The target was an S1 motif domain-containing protein from Nocardia.

Target sequence: MSRTIRIPAAELADHVGESVVGYGTLTQAGVVQPGGDLVVAVFGVETNRREKSFTPGQLVELEVTE

Starting minibinder: MSPELLEERMNAAVAAEVAALIGPKVLAIARENPELSEQEVYYIAKDLAEKEVEKRAGGLDKREIQAKARFRFQIMYKNYLRRLAQ

In silico complex, binder last:
């Protein structure tokens, strides 16, 4: 059984390989430098690859196993 | 394909082209100027990305494309630094 936690998007880089509700499996993420005012996250691979931007404080839901 | 997904793919494609163009240029600057901090290198990449996106974005979202191009450069630069540490 999985559960969800809510985290700021700025923390996504620590959760590569986990699933984000509404977006899918996180394959890359990072706070964009300089300034740190945006986060870019990559979901999926190859033909299903999606790139999305977030503000650093935007809350996202992670599916956590165990 | 939805209009939103098409625009997202076009933005990503332009960002990839920009990063491929500016990446080698900024890495060369960093190599030739080892006194530059990581933050200074990112400012140089930001400036070059903005100029290149202005040329290529057309009607697309320039801010989104710039963010994605700069993120792609950050990966390139981290890889460059990792190779130097070997």
């Amino acid at each position: 059984m999985s559960r969800t936690i809510r985290i700021p998007a700025a923390e996504l880089a620590d959760h590569v390989g986990e699933s984000v509700v509404g977006y899918g499996t996180l394959t890359q993420a990072g706070v964009v430098q300089p300034g740190g005012d945006l986060v870019v996250a990559v979901f999926g691979v190859e033909t299903n690859r999606r790139e999305k931007s977030f503000t650093p404080g935007q809350l996202v839901e992670l599916e956590v196993t165990e | 394909m939805s209009p939103e997904l098409l625009e997202e793919r076009m933005n990503a494609a332009v960002a990839a082209e920009v990063a491929a163009l500016i990446g080698p240029k900024v890495l060369a600057i960093a190599r030739e100027n080892p006194e530059l901090s990581e933050q200074e290198v990112y400012y140089i990449a930001k400036d070059l990305a903005e100029k290149e996106v202005e040329k290529r974005a057309g009607g697309l979202d320039k801010r989104e494309i710039q963010a994605k191009a700069r993120f792609r450069f950050q990966i390139m630069y981290k890889n460059y630094l990792r190779r130097l540490a070997q």

Nothing here was measured: every structure and every effect on binding is a computed prediction.

## Trial 1: position 43

The first substitution was Y to I at position 43, in the binder's second helix, where the tyrosine rested against P34 in a target loop. It was predicted to be neutral, and the starting design stood. Isoleucine reached the same proline, suggesting that this contact did not require an aromatic ring.

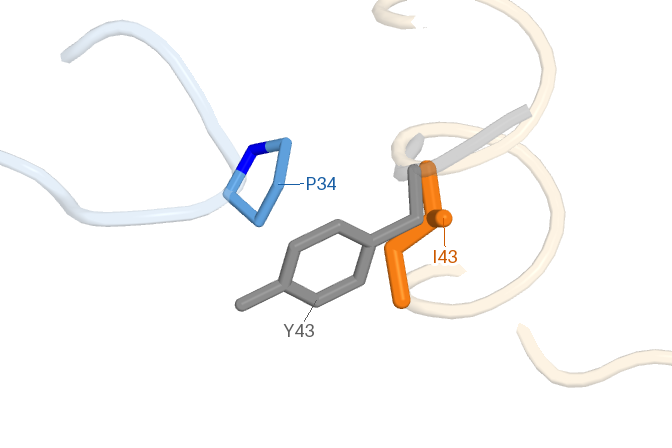
Y to I at position 43, with the old side chain in gray, the new one in orange and target P34 in blue. Throughout, dashed lines are the polar contacts of just the one model drawn; the text goes by what most predictions agree on, which may be fewer bonds.

## Trial 2: position 46

One helical turn along, K to L at position 46 replaced a lysine that also leaned on target P34. The calculation favored it, and it became the best design so far. Leucine kept the contact, probably offering the proline ring a nonpolar partner without the cost of partly burying a charge.

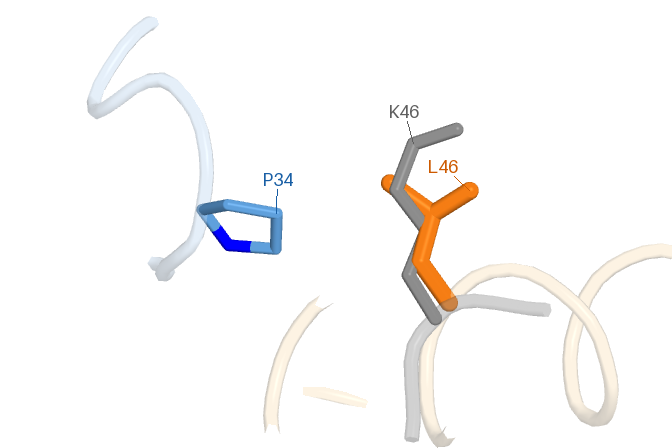
K to L at position 46, beside target P34.

## Trial 3: position 43

With L46 in place, Y to Q at position 43 again changed the tyrosine lying against target P34. By the model, this variant was less likely to bind, so tyrosine stayed. Glutamine still touched the proline, but since isoleucine had been tolerated, the position seemed to prefer a hydrophobic surface to a polar amide.

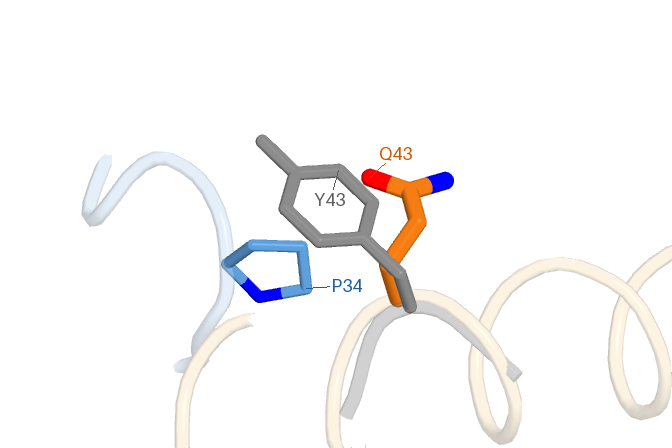
Y to Q at position 43, beside target P34.

## Trial 4: position 71

In the binder's third helix, F to L at position 71 replaced a ring lying across target strand residues A29, G30 and V40. The predicted effect was strongly negative, and phenylalanine was retained. Leucine reached G30 and V40 but lost A29. Glycine leaves a strand's backbone exposed, and a broad, flat ring probably covered that patch better than a branched side chain.

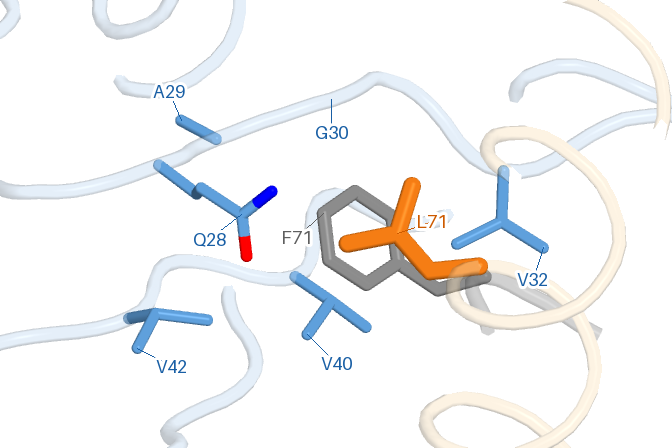
F to L at position 71, with target Q28, A29, G30, V32, V40 and V42.

## Trial 5: position 60

L to G at position 60 fell in a binder loop, where the leucine had no consistent contact with the target. The substitution was disfavored by the calculation and dropped. Glycine made no lasting contact either, so the interface did not explain the result; a more flexible loop may have supported the helices less well.

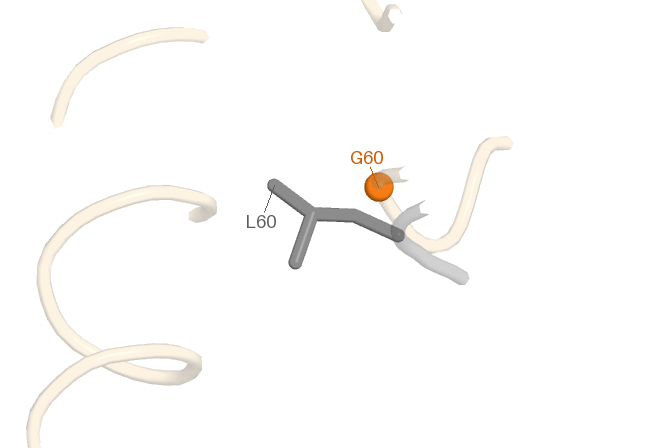
L to G at position 60, with no target residue near enough to draw.

## Trial 6: position 71

F to R at position 71 exchanged the ring covering target A29, G30 and V40 for a long, positive side chain. This was predicted to be highly deleterious and was discarded. The model could not place the binder with confidence, so no new contacts could be assigned. Presumably a charged group was a poor match for this largely nonpolar patch.

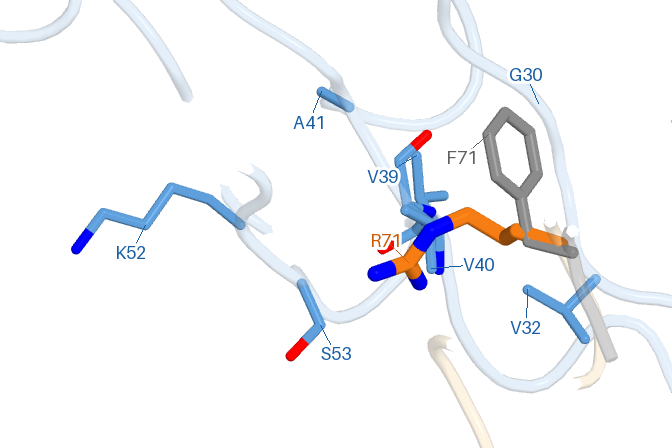
F to R at position 71, superimposed on the earlier design's pose, with target residues including G30, V32 and V40.

## Trial 7: position 74

Q to E at position 74 altered a third-helix glutamine that hydrogen-bonded to the backbone of target V31 and Q33 and lay against V32 and Q33. The calculation strongly disfavored it, and glutamine stayed. Glutamate still touched target Q33, but the hydrogen bonds were gone, probably because a carboxylate cannot donate them as an amide can. New contacts elsewhere, including a salt bridge from binder R70 to target D37, did not compensate.

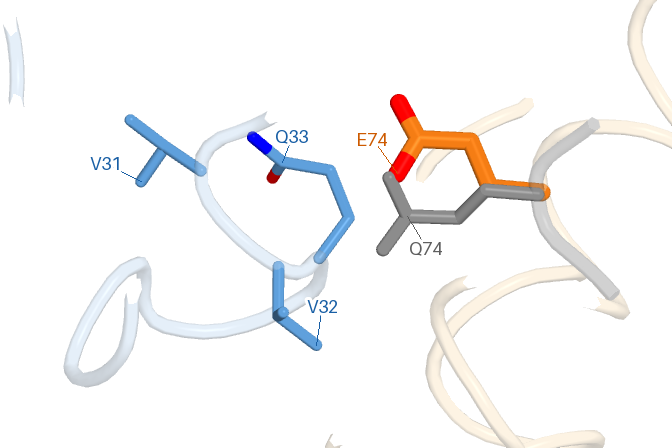
Q to E at position 74, with target V31, V32 and Q33.

## Trial 8: position 70

A turn earlier in that helix, R to Q at position 70 replaced an arginine that touched target V32 and hydrogen-bonded to the backbone of Q33 and P34. The predicted effect was positive, and Q70 joined L46 in the best design so far. Glutamine kept the V32 and Q33 interactions but lost the bond to P34. Binder K68 and F71 gained contacts with target V40 and V42, respectively, while binder Y42 left target P34. The benefit may have come from this resettling more than from glutamine itself.

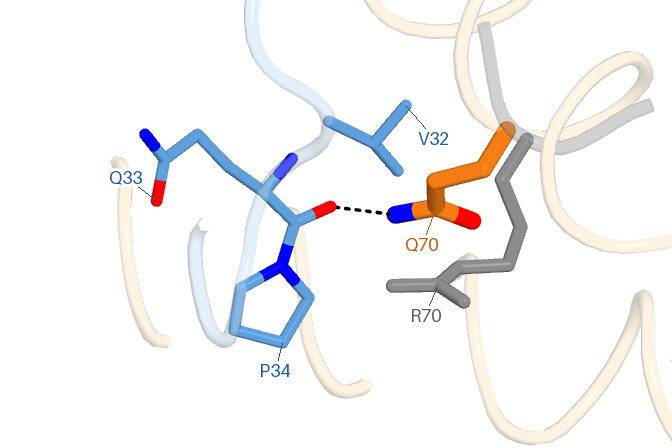
R to Q at position 70, with target V32, Q33 and P34.

## Trial 9: position 68

K to N at position 68 changed a third-helix lysine that ran along target V40 and E51 and hydrogen-bonded to the E51 backbone. The model rated the variant less likely to bind, and it was set aside. Asparagine only touched E51, apparently too short to reach V40. Binder E8 also lost contacts with target R50 and E51, although binder E64 engaged target S53 more fully.

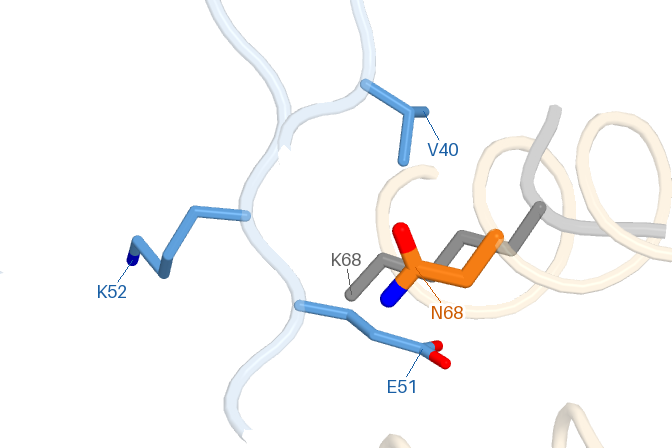
K to N at position 68, with target V40, E51 and K52.

## Trial 10: position 8

In the first helix, E to D at position 8 shortened a glutamate that lay against target R50 and K52, formed salt bridges with both and hydrogen-bonded to the E51 backbone. A large negative effect was predicted, so glutamate remained. Aspartate merely grazed target R49, R50 and E51. Since the charge was unchanged, the likely problem was reach.

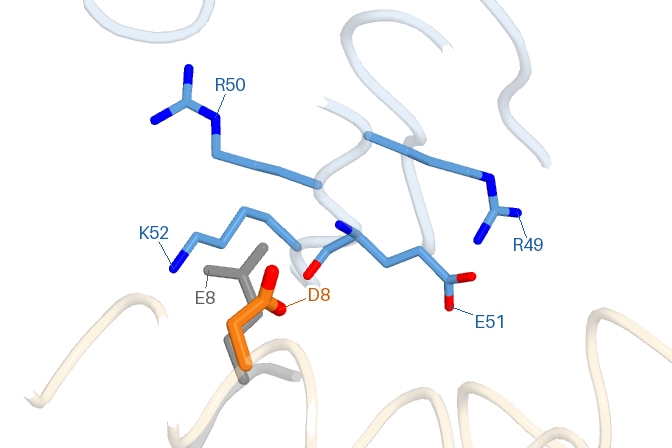
E to D at position 8, with target R49, R50, E51 and K52.

## Trial 11: position 68

K to L at position 68 replaced the lysine that contacted target V40 and E51 and bonded to the latter's backbone. Predicted to be beneficial, it was carried forward with L46 and Q70. Leucine gave up the hydrogen bond but nestled against target V40, E51 and K52, plausibly suiting the valine and the aliphatic stems of the charged residues. Binder E64 gained a backbone hydrogen bond to target S53, while binder E8 lost its bond to target E51 and its salt bridge with K52.

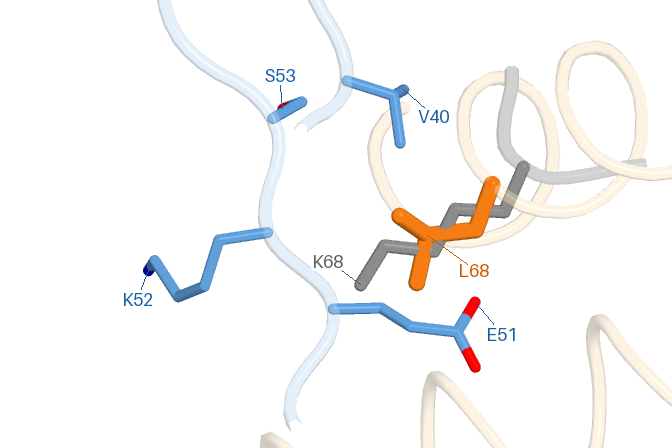
K to L at position 68, with target V40, E51, K52 and S53.

## Trial 12: position 79

Farther along the third helix, N to D at position 79 put a negative charge where asparagine had no stable partner on the target. The prediction hardly moved, and the substitution was not kept. Aspartate also stayed clear of the target, which probably explained the indifference.

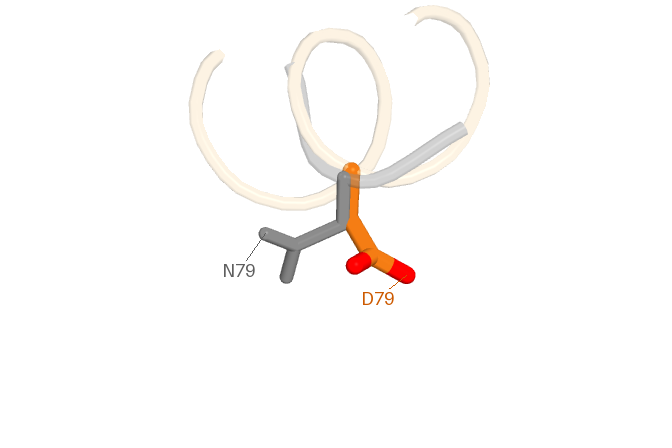
N to D at position 79, with no target residue close enough to show.

## Trial 13: position 39

Q to N at position 39 shortened a second-helix glutamine that had touched target P34 in the starting design but no longer did so consistently. By the model, the variant was about as likely to bind, and glutamine stayed. Asparagine only brushed P34, as might be expected at the rim of an interface.

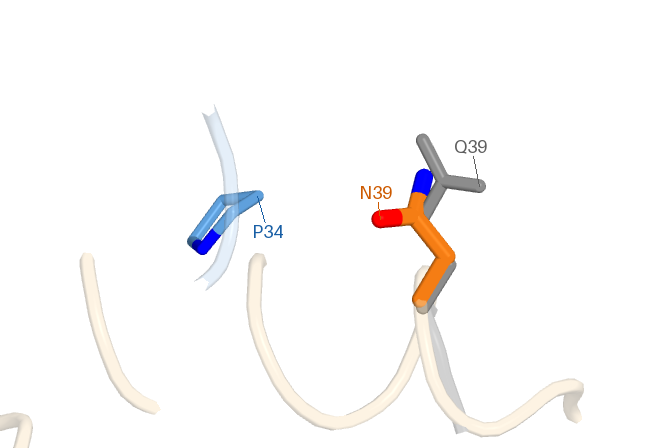
Q to N at position 39, near target P34.

## Trial 14: position 74

Q to R at position 74 replaced the amide that sat against target V32 and Q33 and bonded to the V31 and Q33 backbone. The model found this variant far less likely to bind, and it was rejected. Arginine kept only the bond to Q33, and binder Y42 and Q70 lost their own interactions with that target residue, despite new contacts elsewhere. Together with the glutamate result, this suggested a need for a compact group able both to donate and to accept hydrogen bonds.

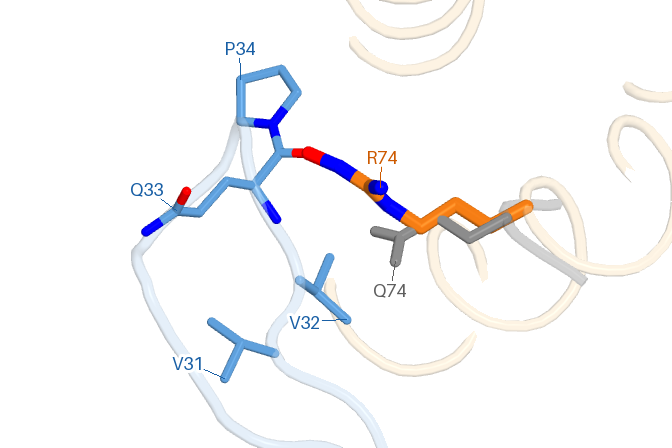
Q to R at position 74, with target V31, V32, Q33 and P34.

## Trial 15: position 70

Q to R at position 70 restored the original residue, now alongside binder L68, where glutamine touched target V32 and bonded to the Q33 backbone. The predicted effect was neutral, so Q70 remained. Arginine kept those interactions and regained its bond to the backbone of target P34, which binder Y42 touched again. Glutamine's earlier advantage therefore seemed to depend on the surrounding sequence.

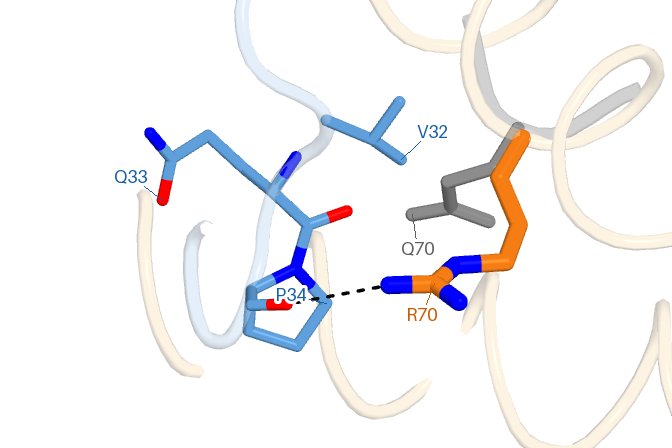
Q to R at position 70, with target V32, Q33 and P34.

## Trial 16: position 66

Q to M at position 66 changed a third-helix residue with no persistent target contact. The calculation neither favored nor disfavored it, leaving the best design so far unchanged. Methionine found no partner on the target either, so its nonpolar surface presumably added nothing.

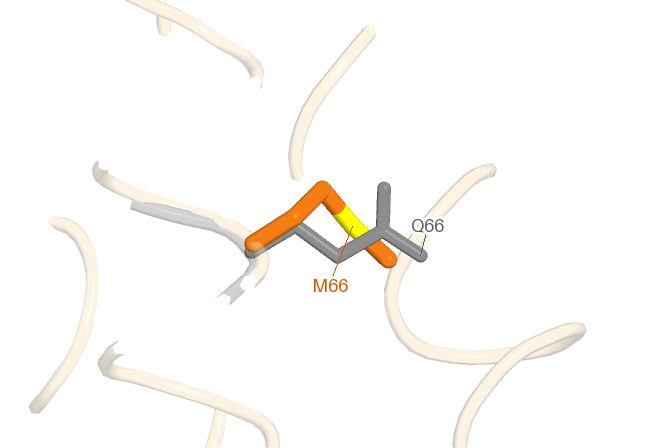
Q to M at position 66, with no target residue within drawing range.

## The design and its target

The best design overall carried K to L at position 46, K to L at position 68 and R to Q at position 70. By the model, it was far more likely to bind than the starting design, and its interface was predicted with confidence.

Final sequence: MSPELLEERMNAAVAAEVAALIGPKVLAIARENPELSEQEVYYIALDLAEKEVEKRAGGLDKREIQALAQFRFQIMYKNYLRRLAQ

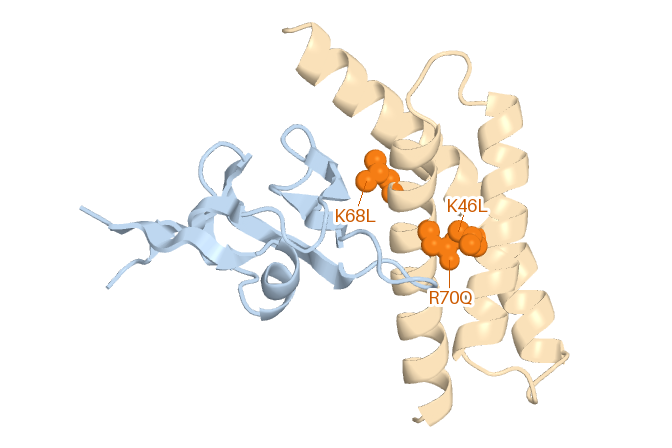
The final complex, with the target in pale blue, the binder in pale orange and the substituted side chains as orange spheres.

The predictions favored a binder anchored by F71, Q74 and E8: a flat aromatic ring over target Q28 to G30 and V40, an amide paired with the target backbone at V31 and Q33, and an acid long enough to reach target R50. Around these, they favored hydrophobic side chains, with leucine at 68 against target V40, E51 and K52, and leucine at 46 and tyrosine or isoleucine at 43 against target P34. With L68 present, position 70 accepted glutamine or arginine. Binder E64 and R72 made polar contacts with target S53 and E51, respectively, and binder Y42 touched target Q33, but none of them was varied.

The calculation argued most strongly against leucine or arginine at 71, either charge at 74 and a shorter acid at 8. It also disfavored polar amides at 43 and 68, and glycine at loop position 60, even though that residue lay away from the target.